The target is a CBS domain-containing protein from Desulfuribacillus, and the sequence used here may represent just one of its domains.

Target sequence: MLLVSEFRNTPAVTVEPSTSLKECLDIMERERFRHLLVIEAGKLVGIVVRKDIEGALRQPSRYPETPVEWVMSKNLVTVNNDTSLLDALKLMKKYKYSGLPVMDGDQVAGMFTETDVVKAFIAIIERENIS

The binding site is mostly helical, and the starting design is a 72-residue minibinder.

Starting sequence: DDDDDDDDDIPSLFLRLYDLVKAGKSDKEINKAGRKFLKKLVEITDDEDVKQFLMRNPNEIIKALKRAFRRQ

This is the structural model for those sequences.
Amino acid sequence: MLLVSEFRNTPAVTVEPSTSLKECLDIMERERFRHLLVIEAGKLVGIVVRKDIEGALRQPSRYPETPVEWVMSKNLVTVNNDTSLLDALKLMKKYKYSGLPVMDGDQVAGMFTETDVVKAFIAIIERENIS
Amino acid sequence: DDDDDDDDDIPSLFLRLYDLVKAGKSDKEINKAGRKFLKKLVEITDDEDVKQFLMRNPNEIIKALKRAFRRQ
Repeated sequence: MLLVSEFRNTPAVTVEPSTSLKECLDIMERERFRHLLVIEAGKLVGIVVRKDIEGALRQPSRYPETPVEWVMSKNLVTVNNDTSLLDALKLMKKYKYSGLPVMDGDQVAGMFTETDVVKAFIAIIERENIS
Repeated sequence: DDDDDDDDDIPSLFLRLYDLVKAGKSDKEINKAGRKFLKKLVEITDDEDVKQFLMRNPNEIIKALKRAFRRQ
């Protein structure tokens, strides 16, 4: 069985709710990440992906200075180390995220991303070719 | 269309391929979905050796994925 814990290797990148959309995009471009976790008082309160920010900025009433909390998803979609690869992919499709926070209890342990999915598929292919 | 582009992300392409395999659809349908999935994997991988592997062996990779998905 293929689990998130076997393939996740991406650290979480975090911001505060007041962080502007412009700064979020700058962080994503500089760090080459497409996902930001919004942490308030040590707790995960939101998730945002680049495409959500870009979509919001196409709206006439949204500006680069807008705090990320106005755009972020508050419907927290997370996985843990025991979540199957298939279930993680279903969540990514449903919510249109290319990565999910991986939780250990209440704490963010990391991210499971499209890069980790590529690693998982390479491992699957290699396993099948061994025989 | 932008909506069609959303359907071309990795989770959507994987699940489409997975569903076609589990439903026992034709090899033609599975291969079409599989090649689209592999094209997207090539697009997103930074590792040139992995990229060349994916591009060189598409039919064998799809066969391997079919076997793996049927075990799930």

On the target, one stretch of the site carries L86, L89, K90, M92 and K93. Another runs from E114 through the hydrophobic V117, V118, F121, I122 and I125 to E128. The binder faces them with its helices 2 to 5. Nothing here rests on measurement, as every structure and every effect on binding is computed. Each variant is built on and compared with the incumbent, the best design up to that point, and its swaps carry forward only if it takes over that role.

The first variant is I10R/I44L. Binder I10, in helix 2, lies against target E114 and V117, while I44, in helix 3, lies against E114 and V118. Predicted binding trails that of the starting design by a wide margin, and no reliable bound arrangement emerges. Arginine could in principle pair with E114, but it also brings a charge up to the nonpolar V117, and leucine branches differently from isoleucine. Either swap could be responsible.

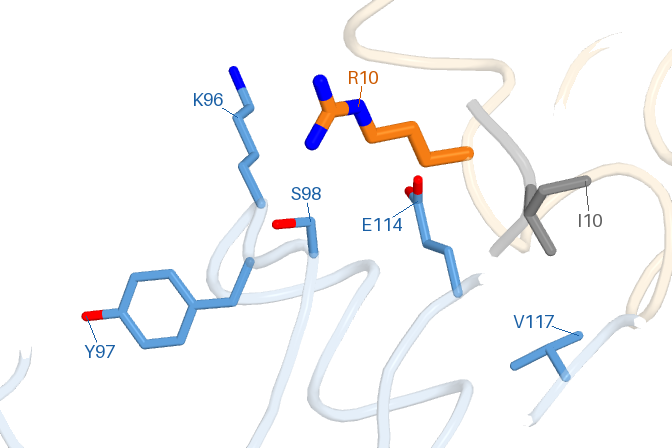
Binder swap I10R is shown near target K96, Y97, S98, E114 and V117, with the old side chain gray, the new one orange and target residues blue. In every panel, a dashed line is a polar contact in that particular model; only those that persist from model to model count as bonds in the text.

I10L/N57R changes the same neighbor of E114 and V117, together with a binder loop residue that has no lasting target contact. The pair makes predicted binding stronger, and this variant becomes the incumbent. L10 keeps both partners, R57 stays clear of the target, and binder F53 and L54 gain contact with target I122. Leucine preserves hydrophobic character and favors helices, which may help, although a contribution from R57 cannot be excluded.

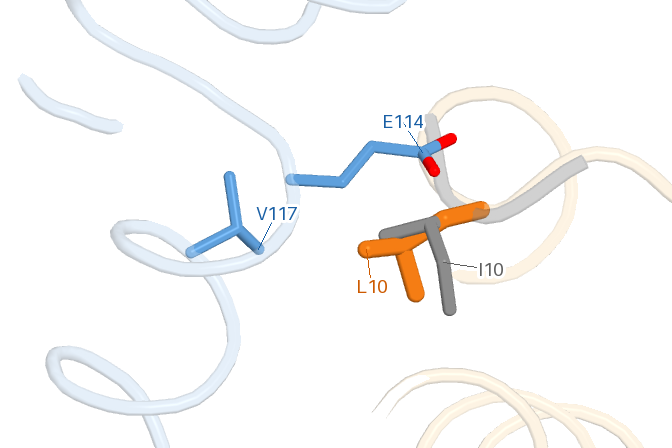
Binder swap I10L is shown with target E114 and V117.

F14L/F37Y alters two aromatic residues of the binder. F14 touches target L86, L89 and F121, and F37 also meets F121. With these swaps, the binder is expected to grip far more loosely than the incumbent, and its placement becomes uncertain. Leucine offers less surface than phenylalanine, and tyrosine adds a hydroxyl that is costly to bury, so both plausibly disturb the packing around F121.

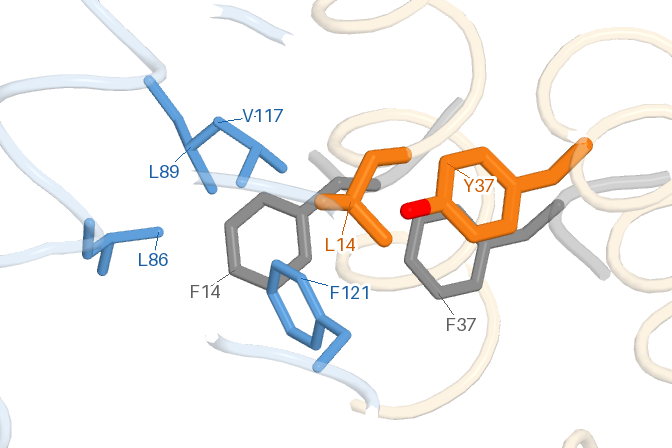
Binder swaps F14L and F37Y are shown with target L86, L89, V117 and F121.

A64I/A68G replaces two helix 5 alanines that rest against target E128. Modelled binding falls below that of the incumbent. I64 reaches I125 and N129 as well as E128, but G68 only grazes E128, and binder F53 loses I122. Glycine tends to destabilize helices, and the bulkier isoleucine may shift the binder, so the added contacts need not amount to a better fit.

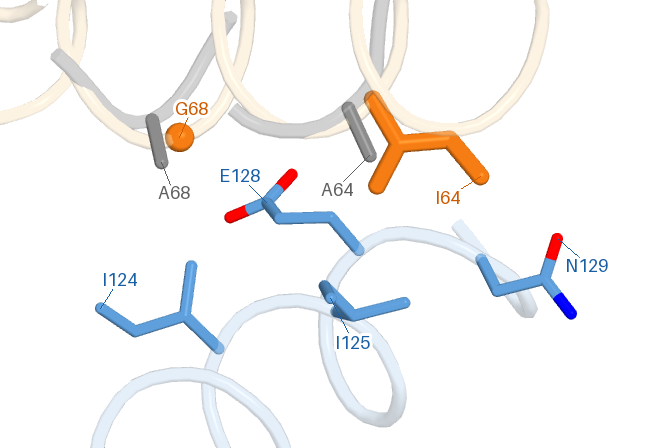
Binder swaps A64I and A68G are shown with target I124, I125, E128 and N129.

E60S/L65Y also lies in helix 5, where E60 has no persistent target partner and L65 contacts I125. The swaps leave predicted binding essentially unchanged, and the incumbent stays. S60 remains off the interface, while Y65 moves over to target F121. Binder L38 gains F121 as binder F69 loses it, and helix 2 exchanges some partners. The packing appears to rearrange around the larger ring without net benefit.

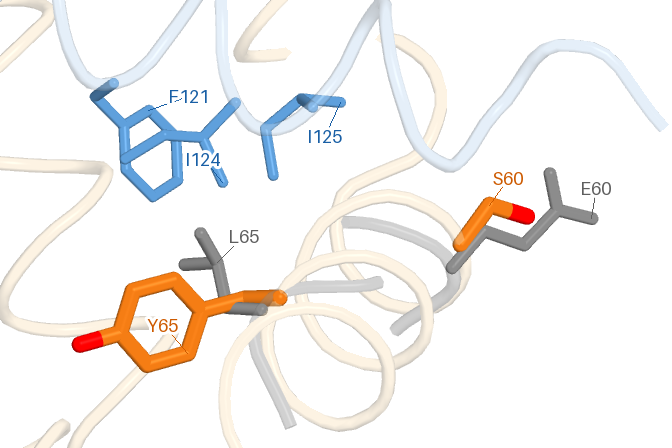
Binder swaps L65Y and E60S are shown with target F121, I124 and I125.

In L41Y/R67K, the original L41 sits against target V118. R67 lies along target E128, forming a salt bridge with its side chain and a hydrogen bond with its backbone. The variant is predicted to hold the target much more loosely than the incumbent, with no dependable binding geometry. A rigid, polar-tipped tyrosine may not fit beside V118. Lysine keeps the positive charge but lacks the guanidinium group that lets arginine bond in several directions at once.

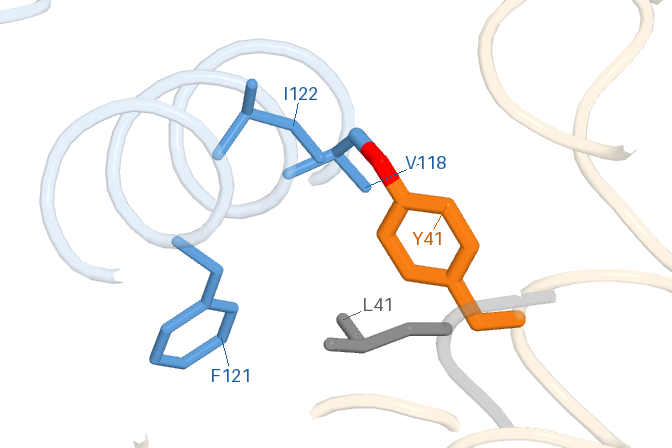
Binder swap L41Y is shown with target V118, F121 and I122.

Y18E/A68L changes the helix 2 tyrosine that covers target L86 and an alanine next to target E128. Computed binding is far below that of the incumbent, and again the complex has no well-defined structure. Glutamate is a poor partner for a leucine, and L68 may be too large for its space. Both glycine and leucine at binder position 68 now accompany losses, which is consistent with a preference for alanine, though neither is tested alone.

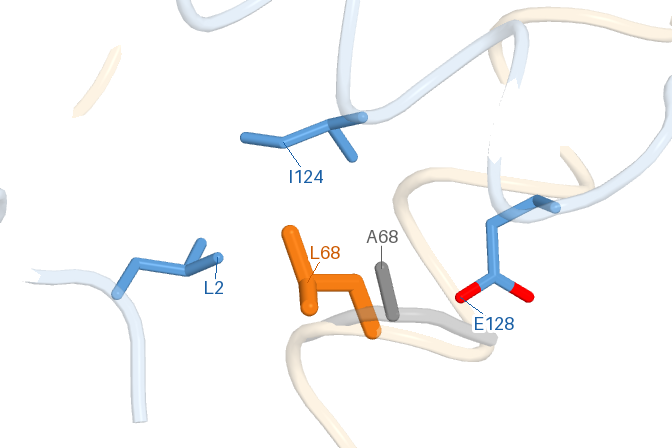
Binder swap A68L is shown with target L2, I124 and E128.

P11M/R71H affects both ends of the interface. Binder P11 nestles against target L89, M92 and K93, and R71 forms a salt bridge with E128. The swaps make predicted binding much weaker. M11 keeps L89 and M92 but trades K93 for E114, while neighboring L10 leaves E114 and V117 for F121. H71 makes no sustained contact. The long methionine may displace the start of helix 2, and the short, mostly neutral histidine gives up the salt bridge.

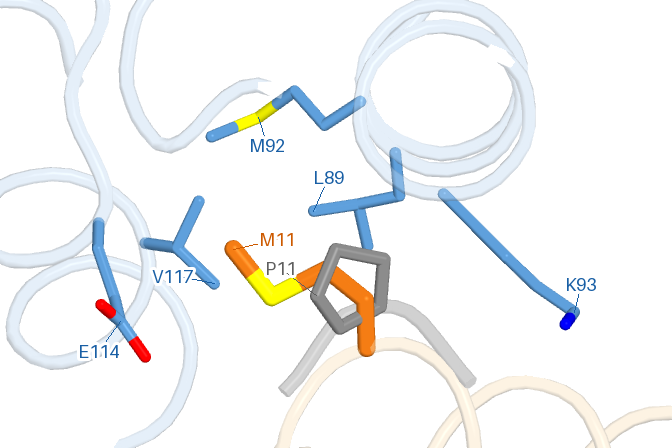
Binder swap P11M is shown with target L89, M92, K93, E114 and V117.

L10Q/Y18M revisits helix 2, where L10 contacts target E114 and V117 and Y18 contacts L86. The resulting binder is expected to grip far less tightly than the incumbent. Q10 retains only V117, and although M18 still reaches L86, binder F14 no longer does. Binder L41 also shifts from V118 to F121. Together with the arginine and leucine variants, this suggests that position 10 suits a hydrophobic side chain, but losing the ring at position 18 may also matter.

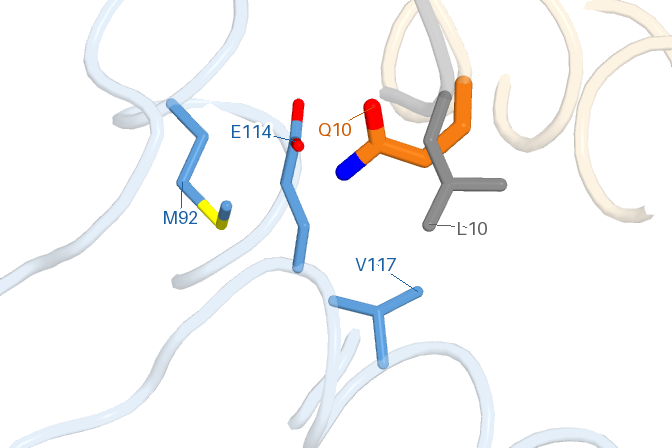
Binder swap L10Q is shown with target M92, E114 and V117.

D1S/L41M combines a change at the binder's N-terminus, which makes no regular target contact, with one at the leucine beside target V118. Predicted binding surpasses that of the incumbent, and both swaps carry forward. M41 spans V118 and F121, and binder L65 gains F121, although S12 loses K93. Flexible, nonpolar methionine may adapt to this surface in a way tyrosine cannot. S1 stays off the target, making M41 the likelier contributor, though its effect is not isolated.

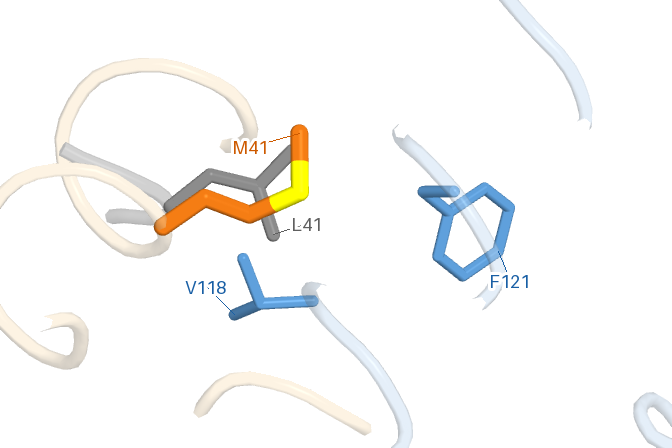
Binder swap L41M is shown with target V118 and F121.

P11L/I44L replaces the proline facing target L89, M92 and K93 and the isoleucine facing E114 and V118. This combination weakens modelled binding sharply. L11 keeps the proline's partners and binder S12 gains a hydrogen bond to K93, but L44 drops off the target. Binder L10 loses E114, and L65 and F69 lose F121. Both variants containing I44L fare much worse, suggesting that the shape of isoleucine matters. Bulk at position 11 is also a possible cause, as with methionine.

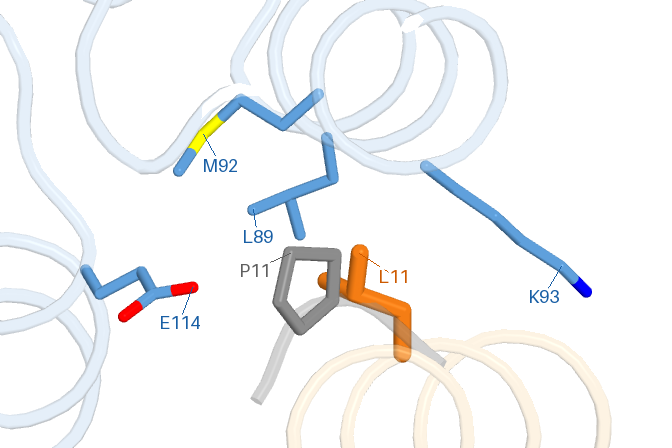
Binder swap P11L is shown with target L89, M92, K93 and E114.

P11A/L38F changes that proline again, along with a helix 3 leucine that has no consistent target contact. Once these swaps are made, the binder is predicted to grip more tightly, and it becomes the new incumbent. A11 retains L89, M92 and K93, and F38 joins the residues around target F121. Binder L10 gains V118, S12 regains K93 and F14 trades L86 for V117, while L54 and I61 lose I122 and I125, respectively. A small residue at position 11 may let helix 2 sit close, and the new ring may improve coverage of F121. The two effects cannot be separated.

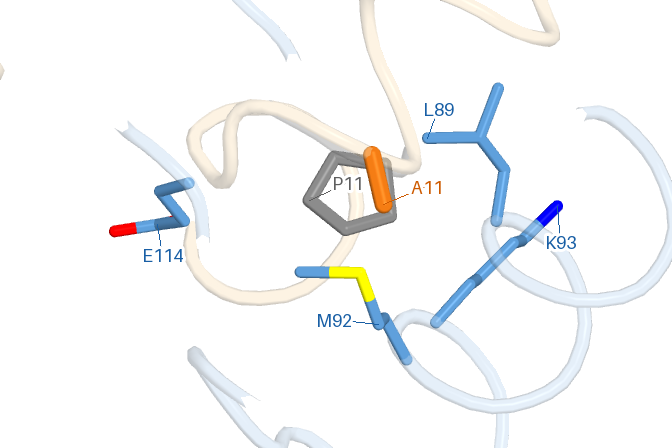
Binder swap P11A is shown with target L89, M92, K93 and E114.

D5E/R56K preserves charge at both positions. Binder D5 does not engage the target, whereas R56, in a loop, forms a salt bridge with target E126. Predicted binding resembles that of the incumbent, which is retained. E5 remains uninvolved, and K56 rests on I125 instead of pairing with E126. Binder A64 picks up E128, and R67 forms a hydrogen bond with N129. The lost salt bridge may be worth little, or the new contacts may offset it.

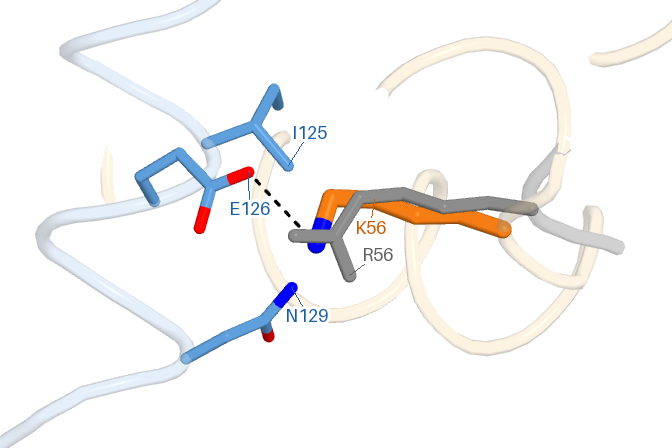
Binder swap R56K is shown with target I125, E126 and N129.

D6N/R71K removes a negative charge in helix 1, away from the interface, and replaces the arginine near the C-terminus that pairs with target E128. The swaps make no appreciable difference to predicted binding and are not adopted. N6 finds no target partner, and K71 maintains the salt bridge. Given the earlier histidine variant, position 71 seems to call for a positive charge, which either lysine or arginine can supply.

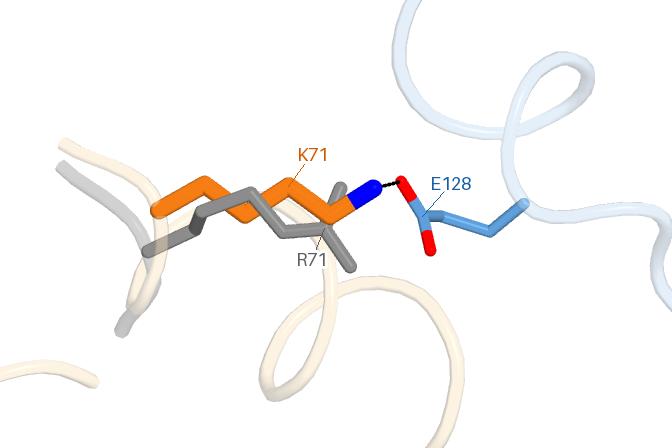
Binder swap R71K is shown with target E128.

In L15M/V50L, the original L15 lies across target L89, K90 and K93, and V50, in helix 4, only brushes V118 and I122. The variant's expected grip is much looser than the incumbent's. M15 adds L86 and L50 settles against I122, but binder L10 loses V118, A11 loses L89 and F14 loses F121. The larger side chains may gain local contact at the cost of unseating helix 2.

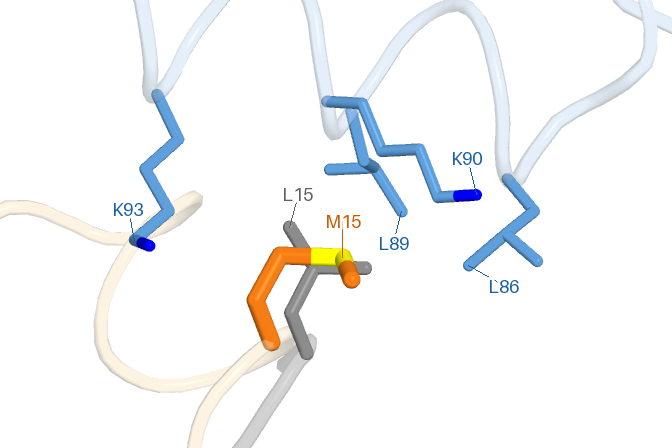
Binder swap L15M is shown with target L86, L89, K90 and K93.

V50M/R67N changes that same valine near V118 and I122, plus the arginine bonded to the side chain and backbone of target E128. Computed binding trails that of the incumbent by a large margin. M50 reaches K119 and I122, while N67 loses both the salt bridge and the hydrogen bond. Binder L10, F14 and L15 lose V118, V117 and L89, respectively. Asparagine is probably too short to stand in for arginine. Both enlargements at position 50 also coincide with shifts in helix 2, hinting at limited room there.

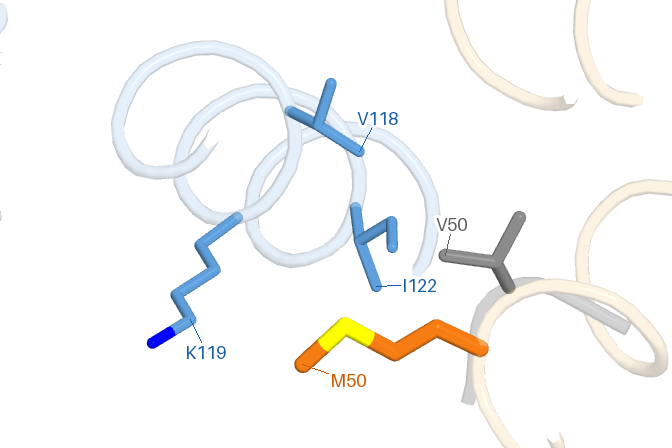
Binder swap V50M is shown with target V118, K119 and I122.

The best design overall is therefore the incumbent established by P11A/L38F, which differs from the start by D1S/I10L/P11A/L38F/L41M/N57R. It is predicted to bind far better than the starting design, and its interface is modelled with confidence.

Final sequence: SDDDDDDDDLASLFLRLYDLVKAGKSDKEINKAGRKFFKKMVEITDDEDVKQFLMRRPNEIIKALKRAFRRQ

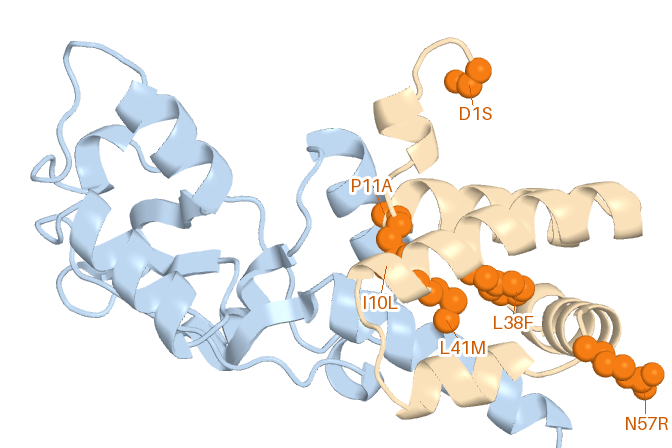
The final complex is shown with the target pale blue, the binder pale orange and the side chains that differ from the start as orange spheres.

The predictions favor a closely fitted hydrophobic face centered on target F121 and extending over V117, V118, I122 and I125. Binder F14, F37, F38, M41, F53 and L65 surround F121, combining aromatic rings with adaptable aliphatic chains. Beside target E114, the preferred residues are leucine at binder position 10 and isoleucine at 44. The patch formed by target L89, M92 and K93 appears to suit a small residue at 11, with L15 and Y18 extending coverage to K90 and L86.

At the edge of the site, target E128 favors arginine at binder position 67, arginine or lysine at 71, and alanine at 68. Binder D47 and D49 also pair with target K119, although neither is varied here. Because every swap comes with a partner, these preferences remain inferences. On that basis, the predictions argue against polar residues at 10, bulk at 11, 50 or 68, tyrosine at 41, leucine at 44, and giving up the aromatic rings at 14 and 18.